The target is a Cyanovirin-N domain-containing protein from Calotrichaceae.

Target sequence: MKNLVKNLIKFSGITLTIITPLLAFSQESLAQSSFASSCNNSSIAGDTLSASCRTRNGSFKKTSIRIRGITNNNGNLVSVGRNRASNFQSSCNNIAIAGDTLSANCRRRNGSFNRTSIRVPGIQNKKWHLSY

Starting minibinder sequence: MKKYTKEELLDMLMDIGEAYIDSLRDFYEAIGVSWAEEDRLIDEAIDEAEEIVDEFEKWLDKQ

Computed backbone of the complex, before any changes:
Amino acid sequence: MKNLVKNLIKFSGITLTIITPLLAFSQESLAQSSFASSCNNSSIAGDTLSASCRTRNGSFKKTSIRIRGITNNNGNLVSVGRNRASNFQSSCNNIAIAGDTLSANCRRRNGSFNRTSIRVPGIQNKKWHLSY
Amino acid sequence: MKKYTKEELLDMLMDIGEAYIDSLRDFYEAIGVSWAEEDRLIDEAIDEAEEIVDEFEKWLDKQ
């Protein structure tokens, strides 16, 4: 499986080098998202965030990413880290985003709904691509 | 015959780059690459896509 990934990544005329990881241990922190400072017109559909992000020459281009690790805990949006898929979209409605703040009406265990919000962590504008 | 401006050609190439990055994310997730490994590979792909745009811009400036 991993060998297939290496073979399929090649572009004609471009060599994609899979760098053997001598993993330099870096301290990873759950930083606040930074995309809101260089992207506008944010929107959300399910767990997919879209925005228009500033490019290298100052123009704006649309980009999107699936938000990771946001779950509904008894009517409250919480983050469980970026190494897990989100599942809030299955039990929340009226989902909206403003800047980096995700809000939704999320179902409690008793079936009632709670209006809740969370600042989405870890998403940046990397060369006009929304990315972790 | 349609003639594209430099800006329009670069815009078209940037759109191709976004589609490429999106397809790579979908592909890596489909074959089960870990999230940490995907992030590293996508960072490399973003850098390479931007390099291609830069090289094409240089080529256009010589025409």

All structures and binding effects described here are computed by a model rather than measured.

The first candidate, D15Q+W35Q, is predicted to bind far worse than the starting design, which serves as the baseline. It removes the charge that pairs binder Asp15 with target Lys61, along with the Trp35 ring that lies against target Arg68 and Asn83. The model cannot place this candidate reliably, and either loss could be responsible.

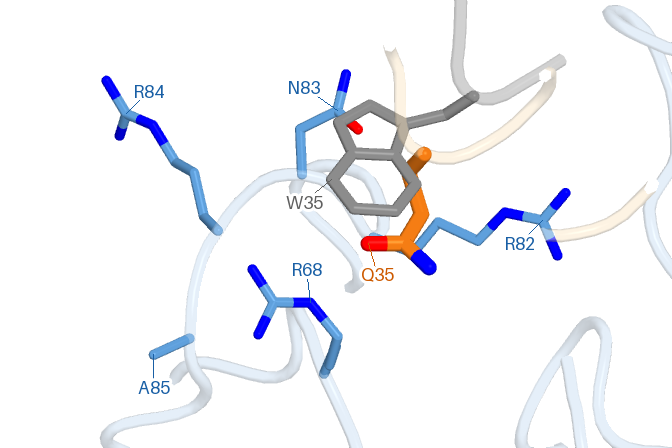
W35Q beside target Arg68 and Arg82 to Ala85, with the old side chain gray, the new one orange and target residues blue. Each close-up shows one of several predicted models, with close polar atoms joined by dashes; a bond that most other predictions lack is treated as absent in the text.

I21S+I46Q is inferior by the score. Binder Ile46, in the second helix, rests on target Lys126, Lys127 and His129, while Ile21, in the first, grazes His129. Polar replacements may weaken this nonpolar cover, although no dependable complex emerges to show it.

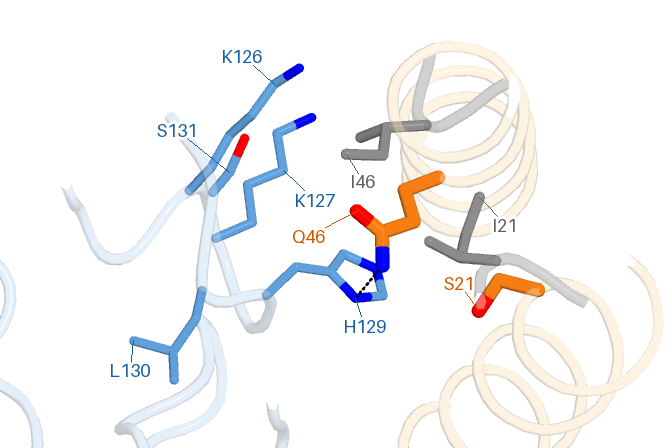
I46Q and I21S near target Lys126, Lys127 and His129.

With D11E+E57I, predicted binding is weaker and the docking uncertain. The first mutation lengthens the acid that pairs with target Lys61, and the second removes a salt bridge to target Arg56. Their effects cannot be separated.

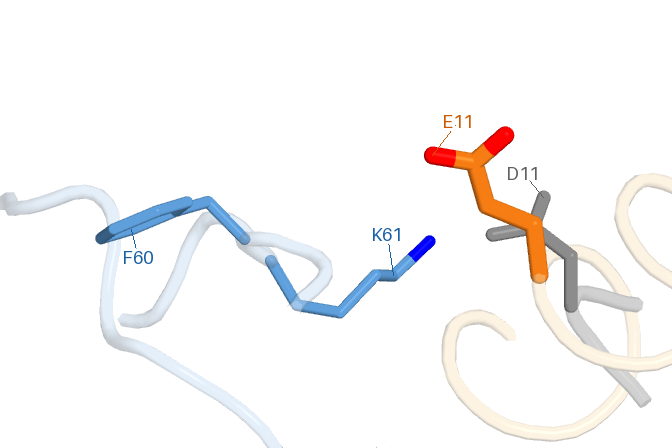
D11E beside target Phe60 and Lys61.

D11I+V53Y is also predicted to bind worse, with no convincing placement. Isoleucine cannot keep the salt bridge from binder Asp11 to target Lys61, and tyrosine adds bulk where binder Val53 only brushes target Arg56.

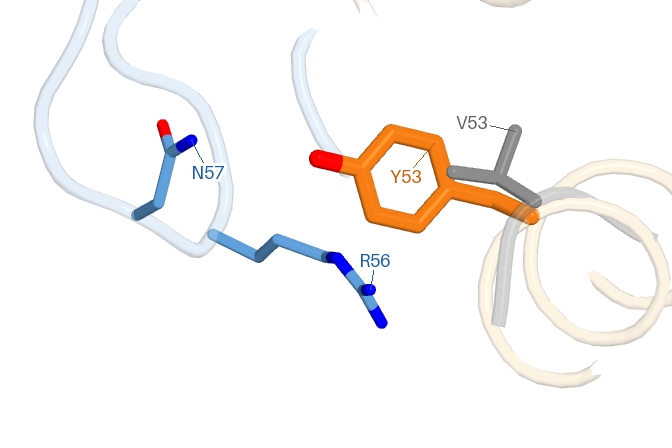
V53Y, overlaid on the baseline complex, near target Arg56 and Asn57.

The single mutation Y20I is predicted to be damaging. Binder Tyr20 lies against target Phe11 in the starting model, so a branched aliphatic side chain may be a poor substitute for the ring. The new contacts cannot be established.

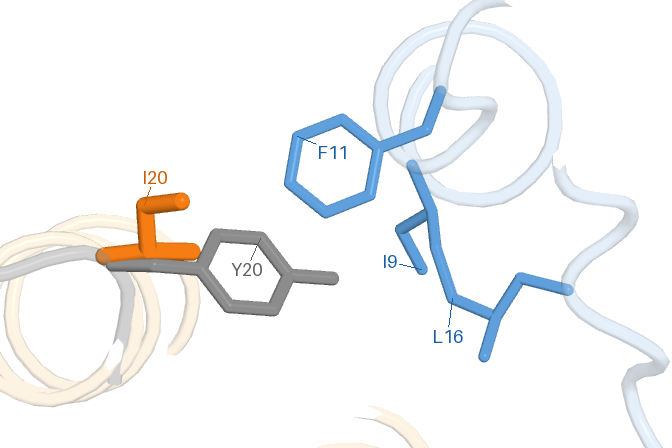
Y20I, overlaid on the baseline complex, near target Ile9, Phe11 and Leu16.

Predicted binding is much weaker for D11R+E29R. Binder Asp11 and Glu29 pair with target Lys61 and Arg66, respectively, and both mutations put a positive charge in place of a negative one. Repulsion is a plausible cause, though the model settles on no reliable arrangement.

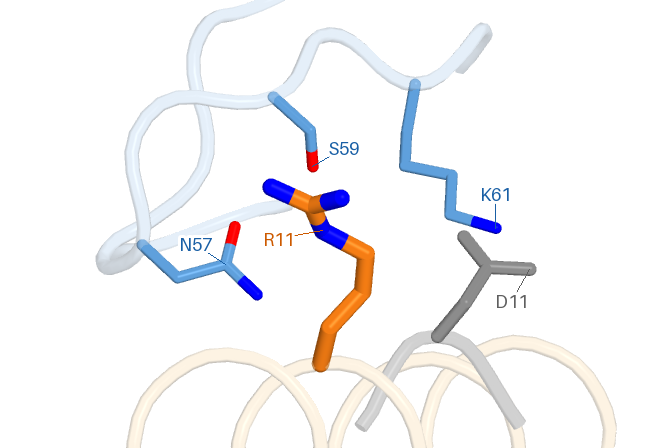
D11R near target Asn57, Ser59 and Lys61.

W35F is predicted to bind far better and becomes the baseline. Early in the binder's second helix, tryptophan contacts target Arg68 and Asn83 and hydrogen-bonds to the Asn83 backbone. Phenylalanine gives up that bond but extends the packing to target Arg84 and Ala85. The smaller ring probably fits this loop more closely, and the earlier glutamine candidate is consistent with nonpolar surface mattering more here than hydrogen bonding.

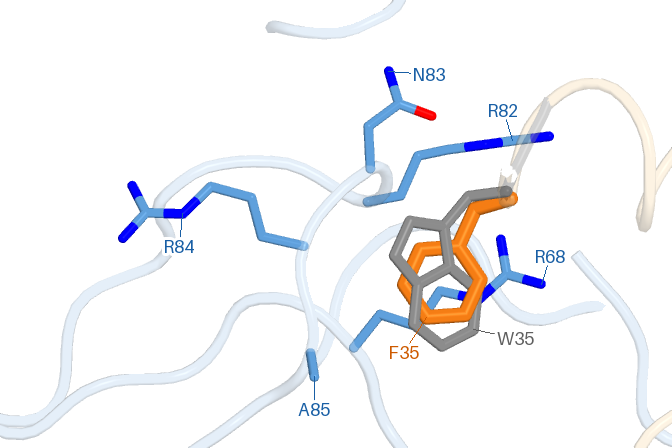
W35F against target Arg68 and Arg82 to Ala85, with the old binder overlaid on the new complex.

E38D+D39Y is markedly inferior by the score, so the baseline stands. Binder Glu38 pairs with target Arg68, and Asp39 with both Arg68 and Arg82. The shorter Asp38 makes no lasting contact, while Tyr39 trades its salt bridges for packing on Arg68 and the Asn83 to Ala85 loop. The binder shifts, its Asp43 takes over the arginines, and its first helix loses contacts with target Lys61 and Thr63. The new packing apparently cannot compensate.

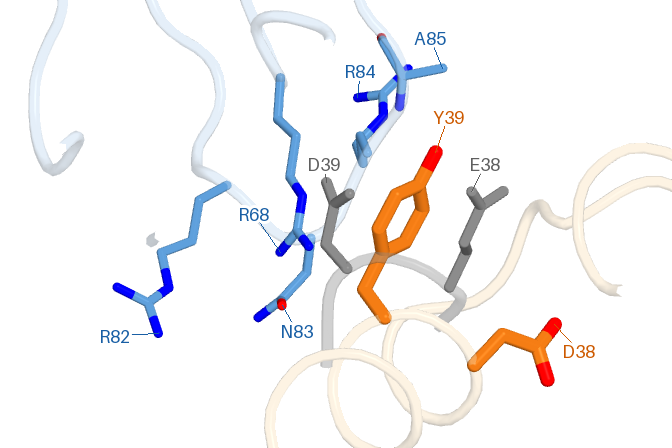
D39Y and E38D near target Arg68 and Arg82 to Ala85, with the old binder overlaid on the new complex.

For E18A+E38L, predicted binding is weaker. Binder Glu18 hydrogen-bonds to target Thr63, His129 and the Ser64 backbone, whereas alanine only skims Trp128 and His129. Leu38 also forfeits the salt bridge to target Arg68, so both mutations remove polar anchors.

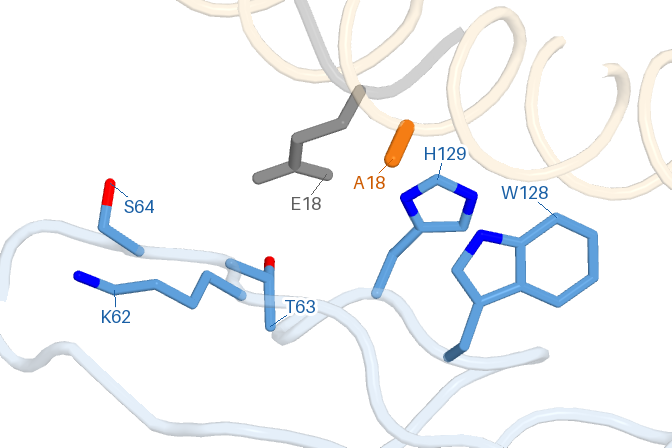
E18A near target Thr63, Ser64, Trp128 and His129.

L10I+G17S is predicted to be advantageous, and both mutations are carried forward. Binder position 10 has no persistent target contact before or after. Ser17 lightly touches target Trp128 and His129, where glycine grazed only the histidine. The binder shifts and its Glu29 parts from target Arg66. These contacts do not explain the gain, although serine generally suits a helix better than glycine.

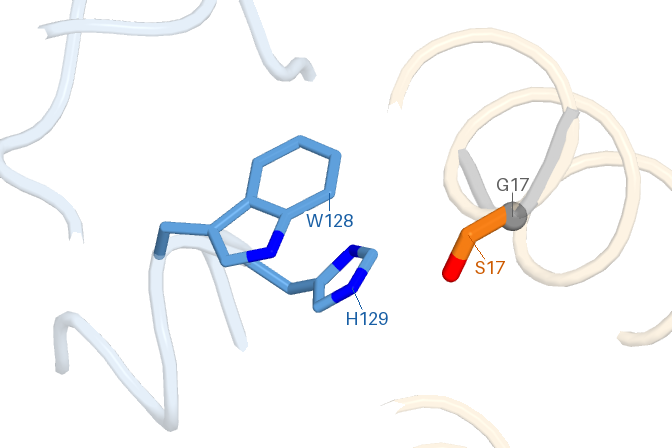
G17S beside target Trp128 and His129, with the old binder overlaid on the new complex.

E38F is predicted to bind much worse than this baseline. The ring makes only marginal contact with target Arg68, and the binder moves, separating its Glu18 from the target Ser64 backbone and its Arg25 from target Ile65. As a lone mutation, it is the clearest evidence for keeping glutamate at position 38, probably for both charge and reach.

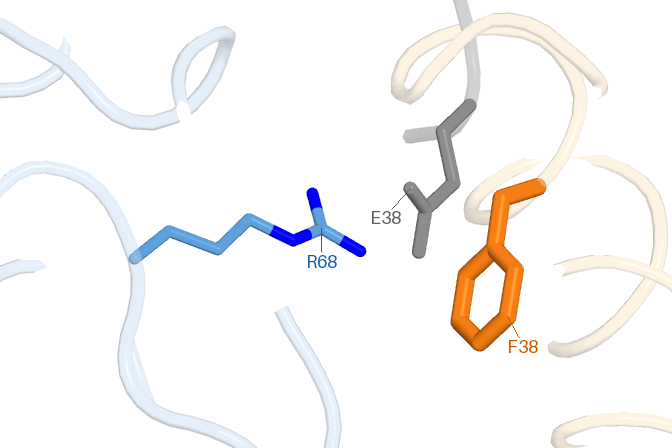
E38F beside target Arg68.

M14W+A36H is predicted to be highly damaging. Binder Met14 nestles against target Thr55, Lys61 and Trp128, but tryptophan contacts Trp128 and His129 instead, and binder Asp11 loses its bridge to Lys61. Position 36 stays at the fringe of target Asn83. The rigid indole may fit less well than flexible methionine, though its effect is not isolated.

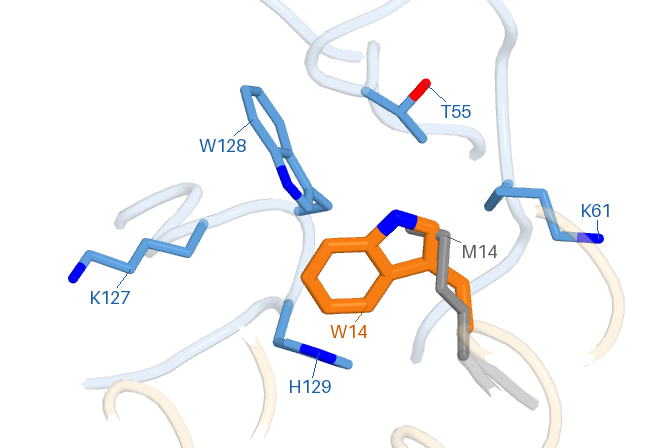
M14W among target Thr55, Lys61, Trp128 and His129.

E18T+E48Y is inferior by the score. Binder Thr18 still touches target Thr63 and hydrogen-bonds to Trp128, but the glutamate's bonds to Thr63, Ser64 and His129 disappear as the binder shifts. Position 48 stays clear of the target, making the shortened side chain at 18 the likelier cause.

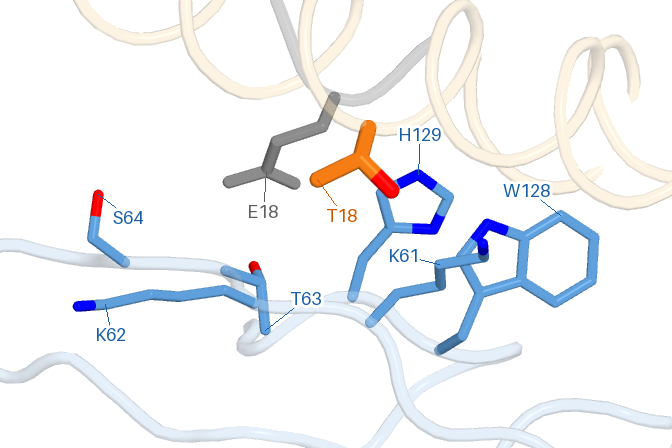
E18T near target Thr63, Ser64, Trp128 and His129.

E44I is predicted to be tolerated, with essentially no change, and is not retained. Neither side chain engages the target consistently. A hydrogen bond appears between binder Ser17 and target His129 without evident benefit.

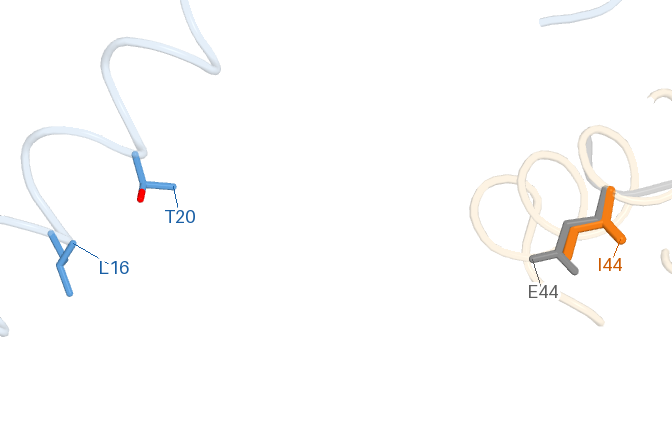
E44I with target Leu16 and Thr20.

E18R is predicted to bind worse. Arginine reaches the backbone of target Lys62 and lies against Thr63 and His129, but loses the glutamate's hydrogen bonds. Together with the alanine and threonine candidates, this suggests that the site prefers a long hydrogen-bond acceptor.

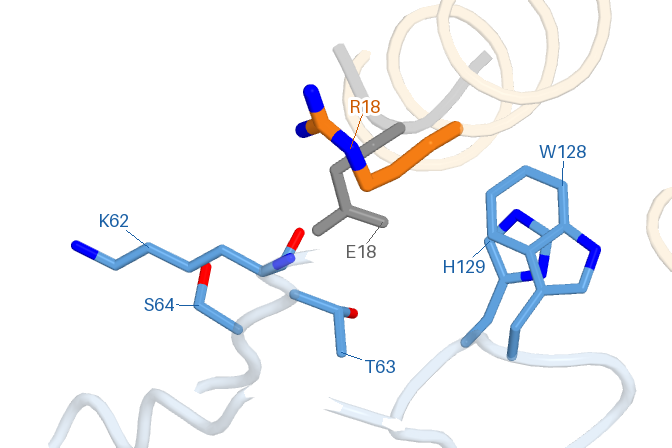
E18R near target Lys62, Thr63 and His129.

Predicted binding is far weaker with E18L+R25L, for which no trustworthy complex is obtained. Leucine cannot supply the side-chain hydrogen bonds of binder Glu18, nor replace the bond from binder Arg25 to the target Leu130 backbone. Arg25 also rests on target Ile65, so it may be useful despite the many basic residues on the target.

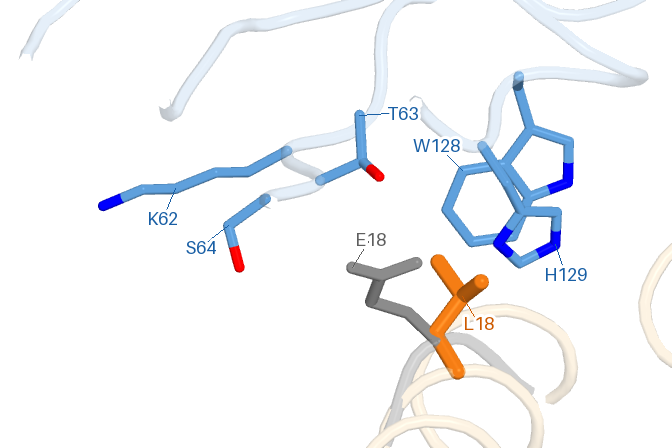
E18L, overlaid on the baseline complex, near target Thr63, Ser64 and His129.

I21A+D22P is greatly inferior by the score. Binder Ile21 packs against target His129 in this baseline, and alanine keeps little of that contact. Pro22 loses the aspartate's slight contact with target Ser64 and, lacking a backbone amide hydrogen, may distort the first helix. The binder shifts, pulling its Met14 off target Lys61 and its Glu18 off Ser64 and Trp128.

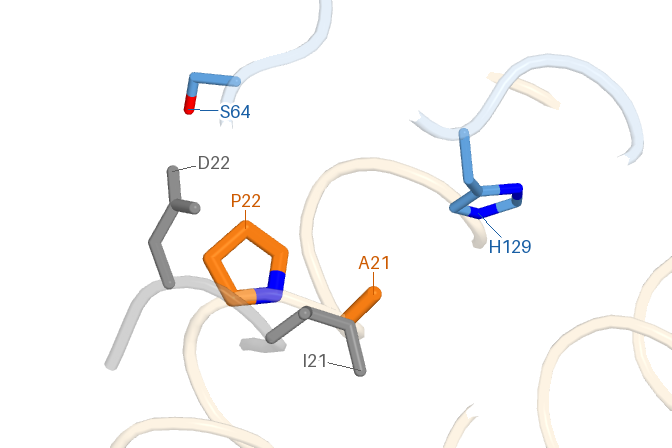
I21A and D22P near target Ser64 and His129.

D22H+E50D is predicted to bind better and forms the new baseline. Where binder Asp22 hardly reaches target Ser64, histidine packs against it and hydrogen-bonds to its side chain and backbone. Binder Asp50 keeps the glutamate's salt bridge to target Arg56 and adds one to Lys127. Binder Arg25 also gains a hydrogen bond to target Ser131. Either mutation, or both, could account for the improvement.

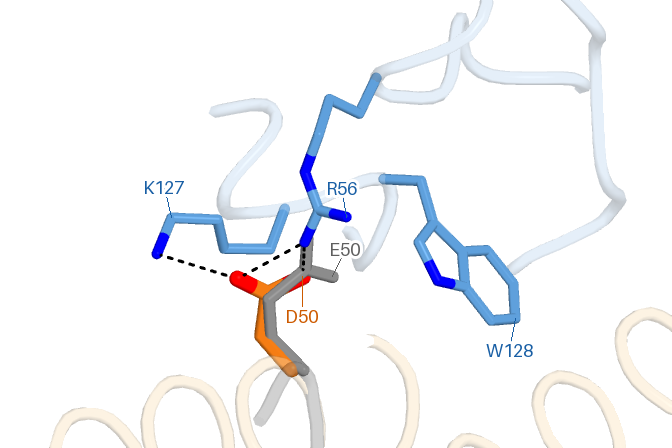
E50D near target Arg56, Lys127 and Trp128.

With E38L+D43N, predicted binding is weaker. Leu38 again gives up the salt bridge to target Arg68. Binder Asn43 exchanges its bridge to target Lys126 for packing on that lysine and hydrogen bonds to Ser131 and the Tyr132 backbone, while binder Asp47 picks up Lys126. The new bonds do not appear to repay the lost charges, but the cost may lie at position 38 alone.

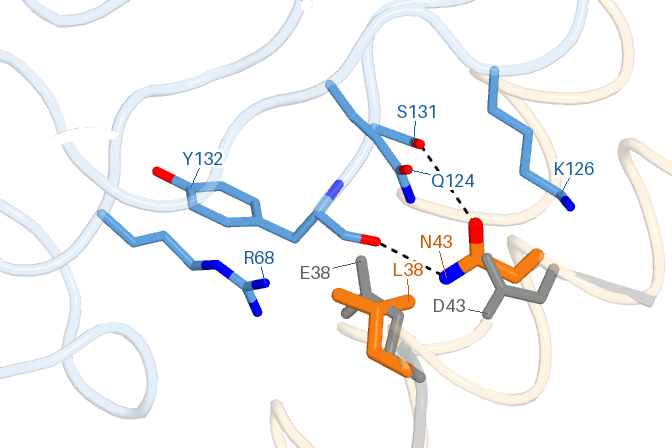
D43N and E38L near target Arg68, Lys126, Ser131 and Tyr132.

The best design overall carries L10I+G17S+D22H+W35F+E50D. It is predicted to bind far better than the starting design, and its interface is modelled with confidence.

Final sequence: MKKYTKEELIDMLMDISEAYIHSLRDFYEAIGVSFAEEDRLIDEAIDEADEIVDEFEKWLDKQ

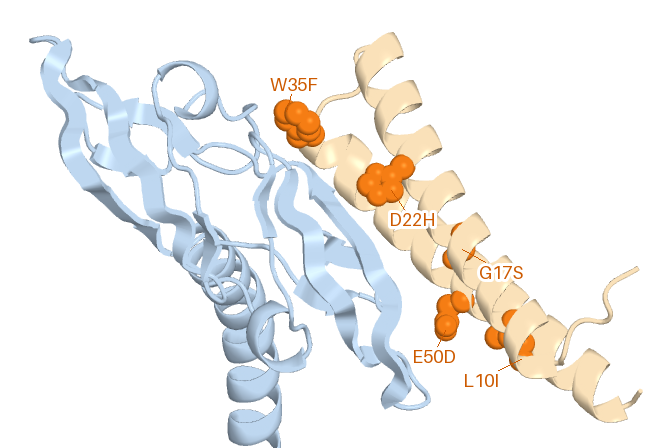
The final complex, with the target pale blue, the binder pale orange and the mutated side chains as orange spheres.

The predictions favor a binder that meets this basic surface with well-placed acids. Binder Asp11 and Asp15 face target Lys61, Glu38 and Asp39 share Arg68, and Asp39 also holds Arg82. Further along the second helix, Asp43, Asp47, Asp50 and Asp54 span target Lys126, Lys127 and Arg56. Among the acids, the evidence is firmest for Glu38 and for Glu18, which hydrogen-bonds to target Thr63, Ser64 and His129. Binder His22 and Arg25 extend that polar network to target Ser64 and Ser131.

Nonpolar contacts appear to depend on fit. The clearest predicted gain comes from phenylalanine at binder position 35, against target Arg68 and the Asn83 loop. The predictions also favor keeping binder Tyr20, and, on the evidence of paired mutations only, Met14 beside target Trp128 and Ile21 and Ile46 around His129. They disfavor neutralizing or reversing the interface acids, shortening Glu18 or Glu38, placing bulky rings at positions 14, 38 or 39, and introducing proline into the first helix.